# Fitting an antibody to a charged strand surface of ribonucleotide reductase

Exposed strands offer a binder backbone hydrogen bonds, but reaching them means accommodating the side chains alongside. At this site on the Bradyrhizobium ribonucleoside-diphosphate reductase alpha chain, those include both glutamates and arginines, with a hydrophobic helix surface nearby. An antibody must cover the nonpolar groups without leaving charged ones cut off from water and unpaired.

Target sequence: MTRQRLPNKRLSIAFSFECEGFRYRATASRFADGRLAEIFLDTDKLDTPLQQNAETAAVLVSLLLQHGVDVGTIRHSIRGPIAIAIDLAEAP

Starting antibody Fv: VH: QVQLQQSGAELVKPGASVKLSCKASGYTFTKSSINWVRQRPEQGLEWIGWIYPKNGKTQYNEKFKGKATLTTDTSSSTAYMQLSRLTSEDSAVYFCARSYDTLDLDYWGQGTLVTVSA VL: DIVMTQSPATLSVTPGDRVSLSCRASQSVNLNLHWYQQKSHESPRLLIKYAYRLESGIPSRFSGSGSGSDFTLSINSVEPEDVGVYYCQNTDGYPYTFGAGTKLELK

Here is the predicted structure of the unmutated complex.
């Protein structure tokens, strides 16, 4: 399966949430057809294991989405702050 | 069924302190923040702060630092707010409310009326 | 502090009207904007989270839109039970702040 890449100019949304008392900020972008394509996930403290884990989870989820893996399949396989970010990024 | 049950109304004199309680049930108390919100007569809502019961982490509105102190007792699933050095400006209804994974306040207690009167 | 400005302060309506309530932030709050309803002598009730996400159990006549600094709560056909005060809340940065509210009342 070939990776579907995002255009340089794209629509994105940003939001914040809390997991286990830590604040996270997420940015989510979609392909032109409306499917979730990319998530960025950050904490308020750079250079920490928490930040590194958030970044890694977001990169891995984004790569899966860009290789055509269904978001529902991803969501059922994971927990933690990246799961909350996916839930908030998805349309109701 | 998620429920936040707050302690009863308080009538206190200026200069006193009061400790309000908020007992949670119907969910895992340690997996959420408890927020406190003040509503003074004919005024809107003011956010006071939150506490995360699992580790006791707090965040306060600067306006309420030194006035409000947030604590929890995880064994009883109860959050507390102590208000110190009360004045008539502290007369209000005080709500506790839950944030669970998201920052919105999805469940609210019934409120506790605090009246400060000489 | 991020100031949340709600307008109008009071809105008088007839059942069946479509109404819109405005909430403007003094700076962008992204999607960190939530709407609450408070009926007389009750606690606030969450209606909409993150600008447009309808909370479970809230009637579908309620909807939210906007992002950044300009937000709208819409009721597509007001019912008598919708009387109350509507508040928007910022959670983008500390302190979390509420607007002053819009009172919805029947004519």
């Amino acid at each position: 399966m070939t990776r579907q890449r995002l255009p340089n100019k794209r629509l994105s949304i940003a939001f914040s949430f809390e997991c286990e008392g830590f604040r996270y900020r997420a940015t989510a972008s979609r392909f032109a057809d409306g499917r979730l394509a990319e998530i960025f996930l950050d904490t308020d403290k750079l250079d920490t294991p928490l930040q590194q884990n958030a970044e890694t989870a977001a990169v891995l989820v984004s790569l899966l989405l860009q290789h055509g893996v269904d978001v529902g399949t991803i969501r059922h396989s994971i927990r933690g702050p990246i799961a909350i970010a996916i839930d908030l990024a998805e349309a109701p | 069924q998620v429920q936040l049950q707050q302690s009863g109304a308080e009538l206190v004199k200026p200069g006193a302190s009061v400790k309000l309680s908020c007992k949670a049930s119907g969910y895992t108390f340690t997996k959420s923040s408890i927020n406190w919100v003040r509503q003074r007569p004919e005024q809107g809502l003011e956010w006071i702060g939150w506490i995360y019961p699992k580790n006791g982490k707090t965040q306060y509105n600067e306006k309420f630092k030194g006035k409000a102190t947030l604590t929890t007792d995880t064994s009883s699933s109860t959050a507390y707010m102590q208000l110190s050095r009360l004045t008539s400006e502290d007369s209000a209804v005080y709500f506790c409310a839950r944030s669970y994974d998201t920052l919105d306040l999805d469940y609210w207690g019934q409120g506790t009326l605090v009246t400060v009167s000489a | 502090d991020i100031v949340m400005t709600q307008s109008p302060a009071t809105l008088s309506v007839t059942p069946g009207d479509r109404v819109s309530l405005s909430c403007r932030a003094s700076q962008s709050v992204n999607l960190n904007l939530h709407w609450y309803q408070q009926k007389s002598h009750e606690s606030p009730r969450l209606l909409i989270k993150y600008a447009y996400r309808l909370e479970s159990g809230i009637p579908s006549r309620f909807s939210g839109s906007g992002s950044g600094s300009d937000f709208t709560l819409s009721i597509n056909s007001v019912e008598p039970e919708d009387v109350g005060v509507y508040y928007c809340q910022n959670t983008d940065g500390y302190p979390y702040t509420f607007g002053a509210g819009t009172k919805l009342e029947l004519k």

HC and LC mark the antibody's heavy and light chains, each numbered sequentially. Every structure and binding effect here is a computational prediction, not a measurement. Each mutant is compared with the parent sequence, meaning the best design up to that point.

## 1. HC aspartate 101 to arginine

This mutant ranks higher and becomes the parent sequence. In CDR-H3, either residue pairs its backbone with that of target Glu18 and rests against target Ile84. Arginine comes near target Arg75, a like charge, so the benefit may lie in removing a carboxylate from beside Glu18.

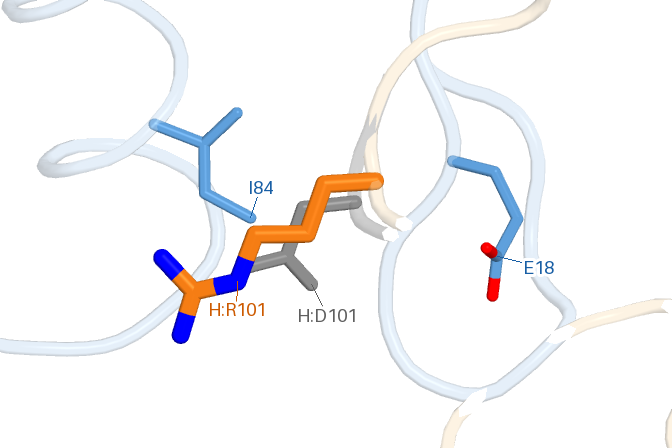
HC aspartate 101 to arginine, with the old side chain gray, the new one orange, and target Glu18 and Ile84 blue. Here and below, any dashes link polar atoms that lie close in one sampled model; some don't hold up in repeat predictions, and the text doesn't count them.

## 2. HC serine 99 to threonine, LC asparagine 32 to aspartate

The predicted effect is positive, and both changes carry forward. HC Thr99 hydrogen-bonds to target Glu18, where serine had no lasting contact. LC Asp32 keeps asparagine's contacts with target Phe15 and Ser16, adding a hydrogen bond to the Ser16 side chain and a salt bridge to target Arg25. Either change could be responsible.

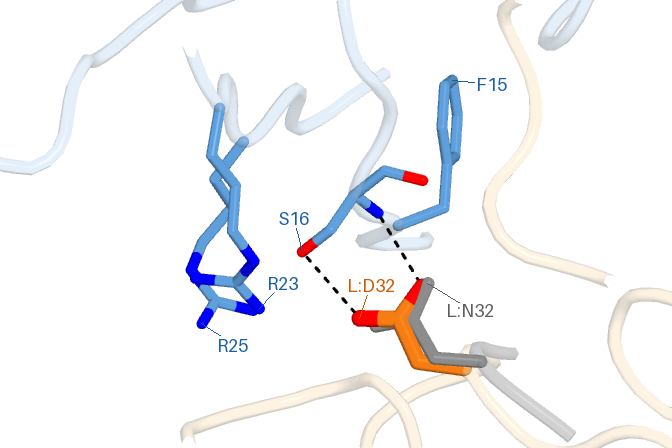
LC asparagine 32 to aspartate, beside target Phe15, Ser16, Arg23 and Arg25.

## 3. LC aspartate 32 to threonine

Threonine is inferior by the score. It still bonds to the target Ser16 backbone but gives up aspartate's packing, side-chain hydrogen bond and salt bridge. LC Asp92 picks up a bond to Ser16, apparently too little to make up for a neutral, branched residue here.

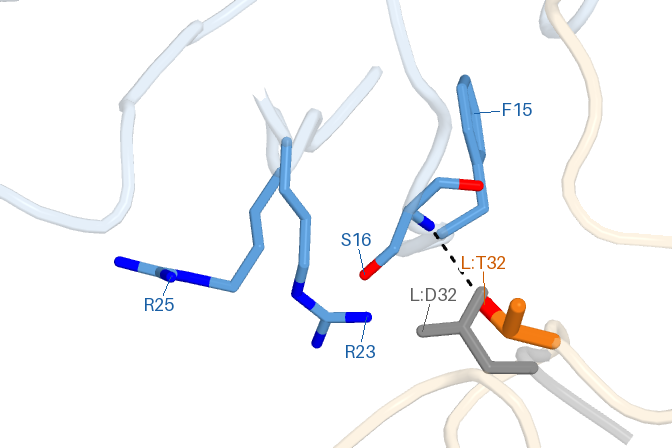
LC aspartate 32 to threonine, with target Phe15, Ser16, Arg23 and Arg25.

## 4. LC leucine 31 to tyrosine, arginine 53 to leucine, aspartate 92 to alanine

The mutant ranks lower. LC Tyr31 repeats leucine's contacts with target Ile13 and Ala14, while LC Leu53 trades a bond to the target Leu88 backbone for contact with Ala91. LC Ala92 cannot form a salt bridge to target Arg25, and LC Asp32 loses its own. Lost charge pairing may contribute, though no change is isolated.

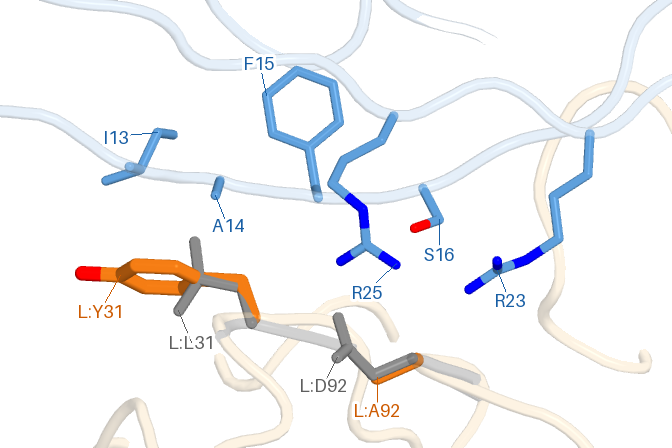
LC leucine 31 to tyrosine and aspartate 92 to alanine, near target Ile13, Ala14, Arg23 and Arg25.

## 5. HC arginine 101 to threonine, LC arginine 53 to tyrosine, LC threonine 91 to leucine

The predicted effect is strongly negative. In the current parent sequence, HC Arg101 lies against target Ile84 and also forms a salt bridge with Asp87; the shorter threonine does neither. LC Tyr53 meets target Pro92 instead of bonding to Leu88, and LC Leu91 keeps a backbone bond to target Arg23. HC Thr99 also releases target Glu18, so several losses may add up.

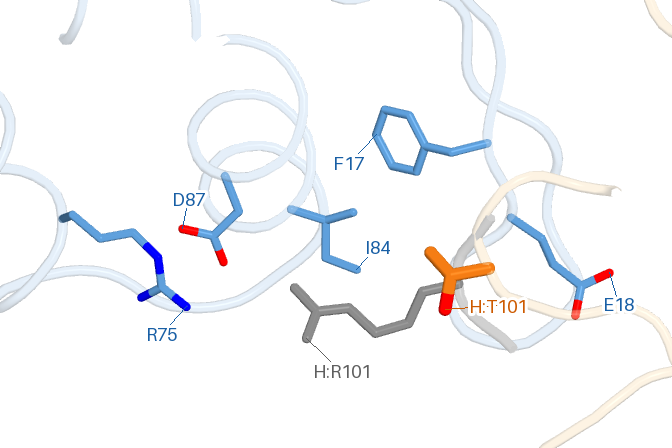
HC arginine 101 to threonine, among target Phe17, Glu18, Arg75, Ile84 and Asp87.

## 6. HC tyrosine 52 to tryptophan, LC leucine 31 to phenylalanine, LC tyrosine 96 to aspartate

This combination ranks far lower. HC Trp52 extends tyrosine's coverage of target Glu20 and Gly21 to Glu18, and LC Phe31 preserves leucine's contacts. LC Asp96 forms a salt bridge with target Arg23, which tyrosine only grazed, while LC Asp92 loses its backbone bond to that arginine. These contacts, mostly gains, do not explain the drop.

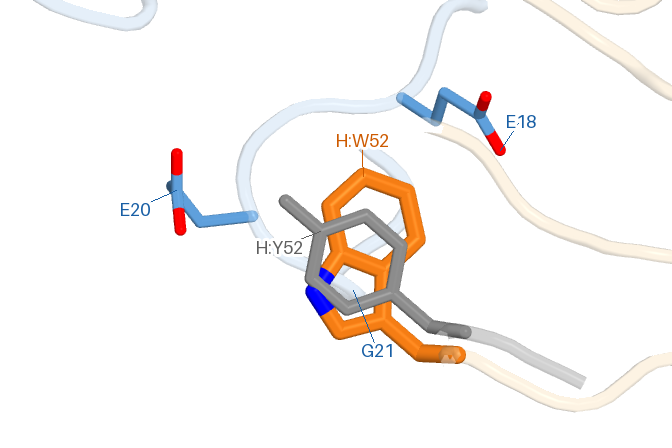
HC tyrosine 52 to tryptophan, against target Glu18, Glu20 and Gly21.

## 7. LC tyrosine 52 to phenylalanine, arginine 53 to valine, glycine 93 to leucine

By the score, this mutant is far inferior. LC positions 52 and 93 remain marginal contacts, and LC Val53 drops the bond to target Leu88 with nothing in return. LC Thr91 and Tyr94 both lose their hold on target Arg23, suggesting that replacing the flexible glycine may distort CDR-L3.

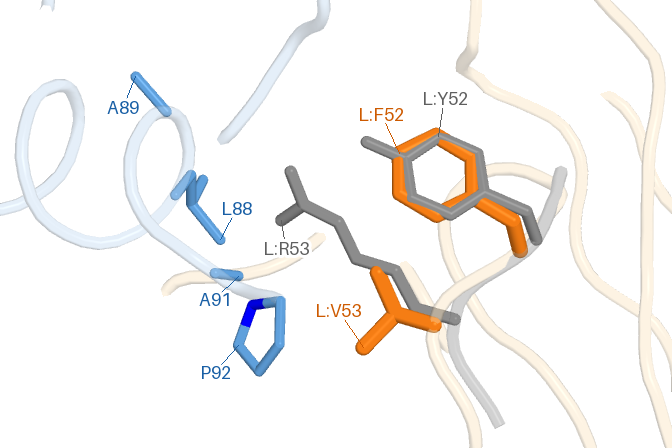
LC arginine 53 to valine and tyrosine 52 to phenylalanine, near target Leu88, Ala89, Ala91 and Pro92.

## 8. LC threonine 91 to glutamate

This single change ranks far lower. The backbone bond to target Arg23 survives, so the contacts offer no explanation. A longer, charged side chain may fit poorly among the antibody's own loops.

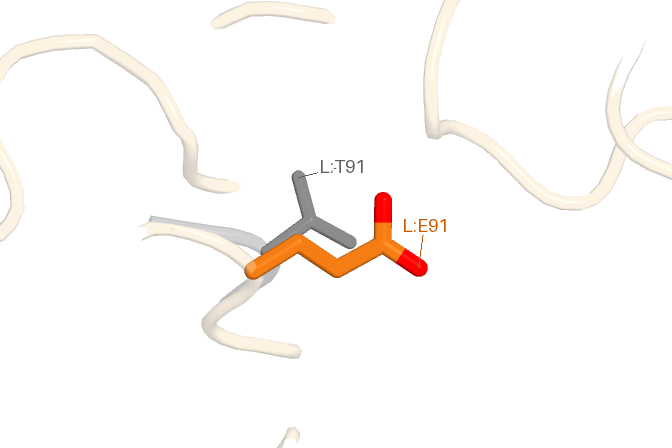
LC threonine 91 to glutamate, with no target residue near enough to draw.

## 9. HC arginine 101 to aspartate, LC aspartate 32 to asparagine, LC tyrosine 94 to serine

The predicted effect is negative. Restoring the starting residues at HC 101 and LC 32 removes their salt bridges to target Asp87 and Arg25, plus the bond to the Ser16 side chain. LC Ser94 lacks the ring that lay against target Arg23. The result agrees with mutants 1 and 2, though serine's share is unknown.

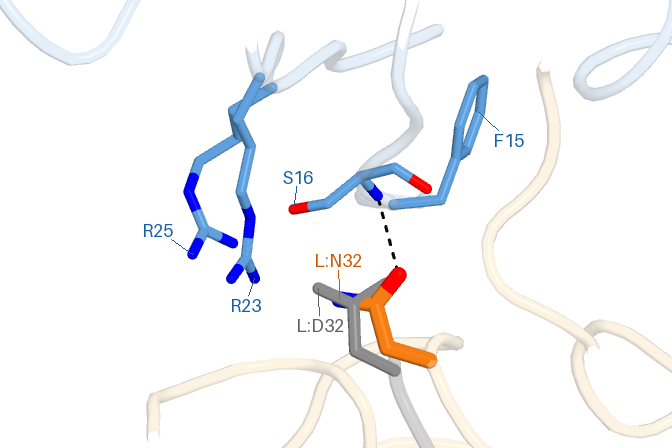
LC aspartate 32 to asparagine, facing target Phe15, Ser16, Arg23 and Arg25.

## 10. LC arginine 53 to tyrosine, tyrosine 94 to glutamine

The pair is far inferior by the score. LC Tyr53 exchanges the bond to target Leu88 for one to the Ala91 backbone and lies against Ala91 and Pro92. LC Gln94 scarcely reaches target Arg23. Aromatic rings stack well with arginine, so losing this one may matter, but the two changes cannot be separated.

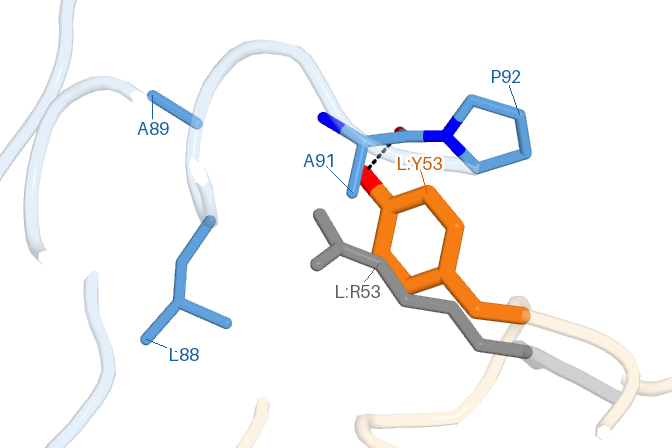
LC arginine 53 to tyrosine, beside target Leu88, Ala89, Ala91 and Pro92.

## 11. HC tyrosine 52 to arginine, LC asparagine 30 to glycine

This mutant ranks far lower. HC Arg52 gains a salt bridge to target Glu18 and a bond to the Gly21 backbone but no longer covers Glu20, and HC Thr99 loses its bond to Glu18. LC Gly30 gives up asparagine's packing against target Ala14. The new charge pair may be too little to repay the lost packing.

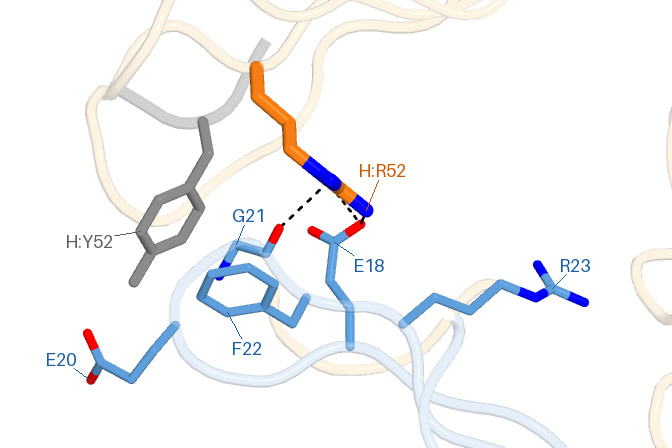
HC tyrosine 52 to arginine, with target Glu18, Glu20, Gly21, Phe22 and Arg23.

## 12. HC arginine 101 to leucine, LC glycine 93 to methionine

Here the predicted effect is negative. HC Leu101 keeps the backbone pairing with target Glu18 but loses Ile84 and Asp87. LC Met93, like glycine, only brushes target Arg23, and LC Thr91 again loses its bond to that residue. Either site could account for the decline.

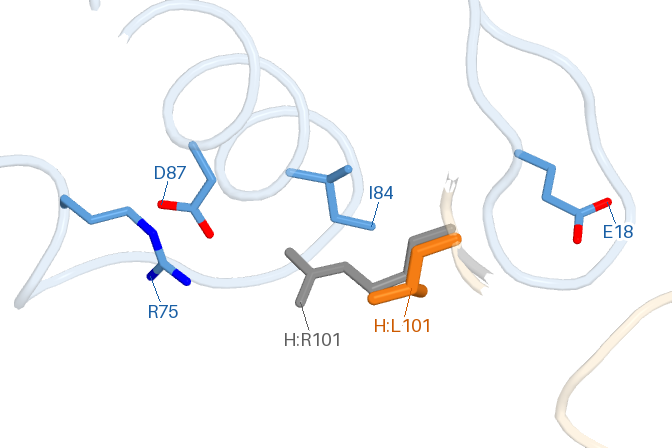
HC arginine 101 to leucine, near target Glu18, Arg75, Ile84 and Asp87.

## 13. LC aspartate 92 to glutamate

The mutant ranks about level, so the parent sequence stays. LC Glu92 retains the backbone bond to target Arg23 and the salt bridge to Arg25. Its backbone bond to Arg25 disappears, as does the salt bridge from LC Asp32, suggesting that Arg25 does not need both acidic partners.

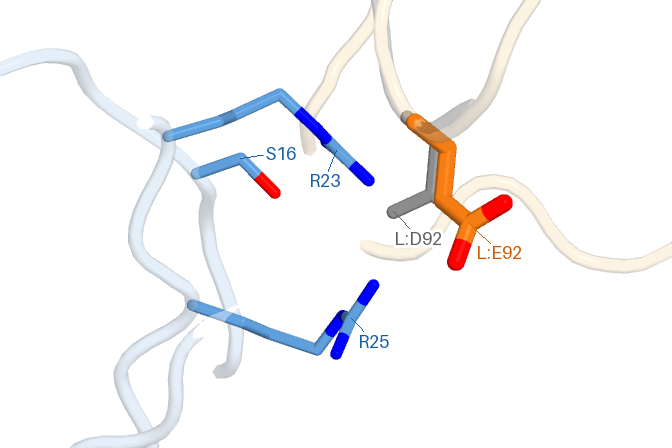
LC aspartate 92 to glutamate, beside target Ser16, Arg23 and Arg25.

## 14. LC aspartate 92 to arginine, tyrosine 96 to phenylalanine

This pair is inferior by the score. LC Arg92 puts positive charge beside target Arg23 and Arg25, and the salt bridges to Arg25 vanish, along with the LC Thr91 bond to Arg23. LC Phe96 loses tyrosine's faint contact with Arg23. Repulsion is a plausible cause, though it is not tested alone.

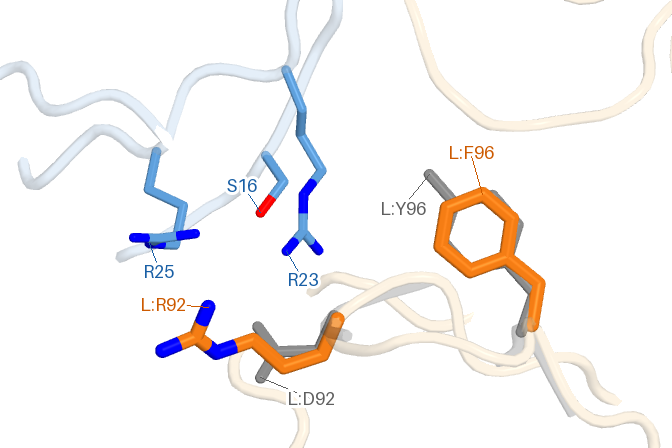
LC aspartate 92 to arginine and tyrosine 96 to phenylalanine, with target Ser16, Arg23 and Arg25.

## 15. LC aspartate 32 to tyrosine, tyrosine 52 to arginine

The predicted effect is strongly negative. The mutant cannot be placed reliably on the target, so its contacts are unknown. In the parent sequence, LC Tyr52 is peripheral, whereas LC Asp32 sits closely against target Phe15, Ser16 and Arg25, where a bulky ring may not fit.

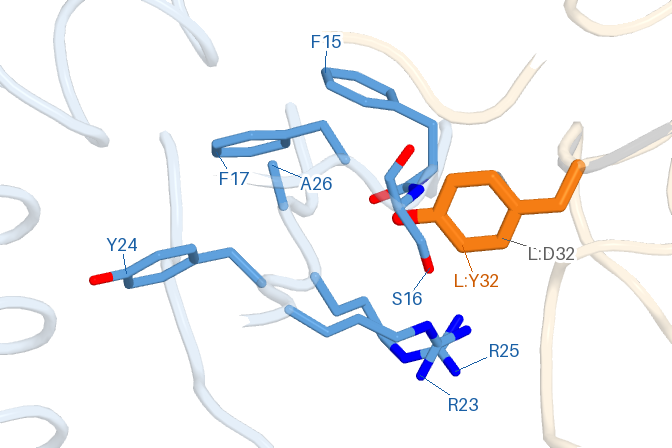
LC aspartate 32 to tyrosine, laid onto the parent's pose near target Phe15, Ser16, Arg23 and Arg25.

## 16. HC arginine 101 to isoleucine

Isoleucine is roughly equal by the score and is not kept. It preserves the backbone pairing with target Glu18 and the contact with Ile84, without the Asp87 salt bridge or the like charge near Arg75. Positive charge therefore seems dispensable. Reaching Ile84 without a negative charge is a preference consistent with every residue tried here.

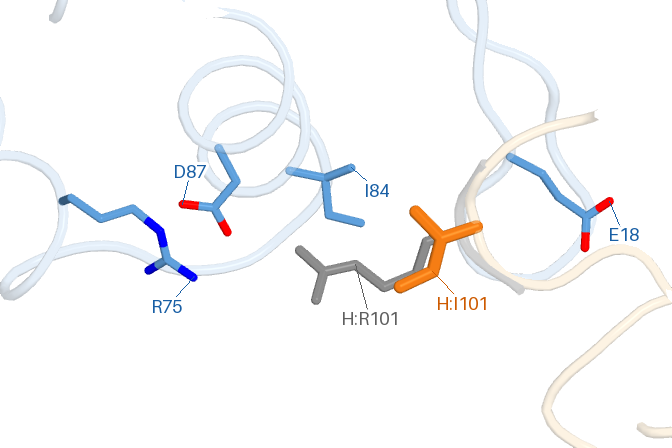
HC arginine 101 to isoleucine, among target Glu18, Arg75, Ile84 and Asp87.

## 17. HC threonine 102 to glutamate

The predicted effect is about neutral, and threonine stays. Both side chains lean on target Leu88, glutamate presumably through its methylene groups. LC Arg53 loses its bond to the Leu88 backbone at no evident cost, hinting that this bond contributes little.

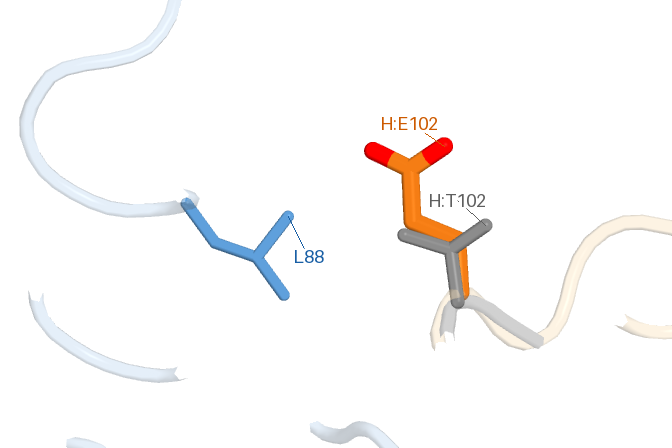
HC threonine 102 to glutamate, against target Leu88.

## 18. HC serine 33 to isoleucine, LC arginine 53 to isoleucine, LC aspartate 92 to glutamate

This mutant ranks higher, and all three changes are kept. HC Ile33 presses against target Glu18 in place of serine's hydrogen bond, and HC Thr99 loses its bond there too. LC Ile53 swaps the bond to target Leu88 for contact with Ala91, while LC Tyr50 settles onto Leu88. LC Glu92 keeps the backbone bond to target Arg23 but no longer engages Arg25.

Since glutamate alone is neutral, hydrophobic packing by one or both isoleucines may supply the gain. However, LC Leu53 also meets Ala91 in the lower-ranked mutant 4, so that contact guarantees nothing.

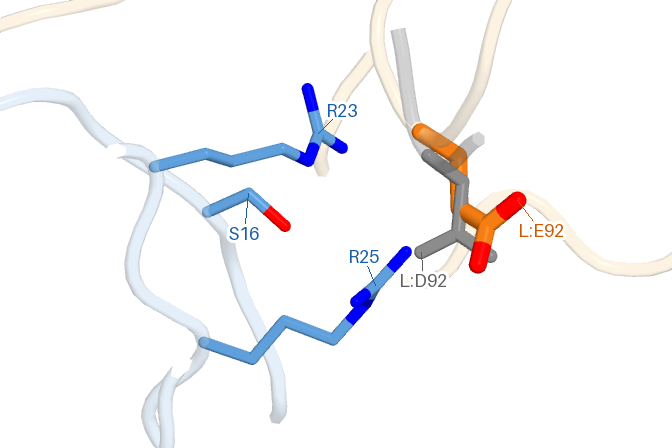
LC aspartate 92 to glutamate, near target Ser16, Arg23 and Arg25.

## What this target wants from a binder

Mutant 18 is the best design overall and ranks far higher than the start. It carries HC Ile33, Thr99 and Arg101 with LC Asp32, Ile53 and Glu92, and its interface is predicted with confidence.

Final sequence: VH: QVQLQQSGAELVKPGASVKLSCKASGYTFTKSIINWVRQRPEQGLEWIGWIYPKNGKTQYNEKFKGKATLTTDTSSSTAYMQLSRLTSEDSAVYFCARTYRTLDLDYWGQGTLVTVSA VL: DIVMTQSPATLSVTPGDRVSLSCRASQSVNLDLHWYQQKSHESPRLLIKYAYILESGIPSRFSGSGSGSDFTLSINSVEPEDVGVYYCQNTEGYPYTFGAGTKLELK

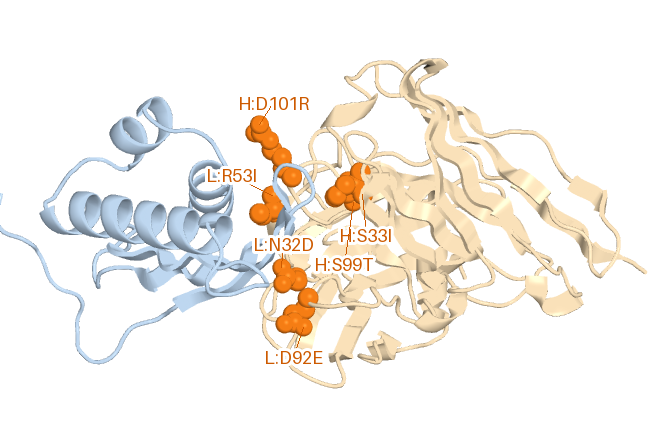
The final complex, with the target pale blue, the antibody pale orange, and side chains that differ from the start as orange spheres.

The predictions favor a binder anchored through its backbone: LC Leu31 to target Ala14, HC 101 to target Glu18, and LC 91 and 92 to target Arg23. The clearest side-chain preferences are aspartate at LC 32, bonding to target Ser16, and a nonacidic residue at HC 101 that reaches target Ile84, such as arginine or isoleucine. Either acid serves at LC 92.

Around these anchors, the favored design relies on aromatic and aliphatic packing. HC Tyr52 covers target Glu20 and Gly21, HC Leu103 lies along target Ser16 to Glu18, and LC Tyr50 spans target Phe15 and Leu88. The isoleucines at HC 33 and LC 53 have support only in combination.

The predictions argue directly against glutamate at LC 91 and threonine at LC 32. Less certainly, because other changes accompany them, they disfavor a ring at LC 32, alanine or arginine at LC 92, bulk at LC Gly93, and replacement of HC Tyr52 or LC Tyr94. An added salt bridge is not enough to expect tighter binding, as mutants that gain one can still rank far lower.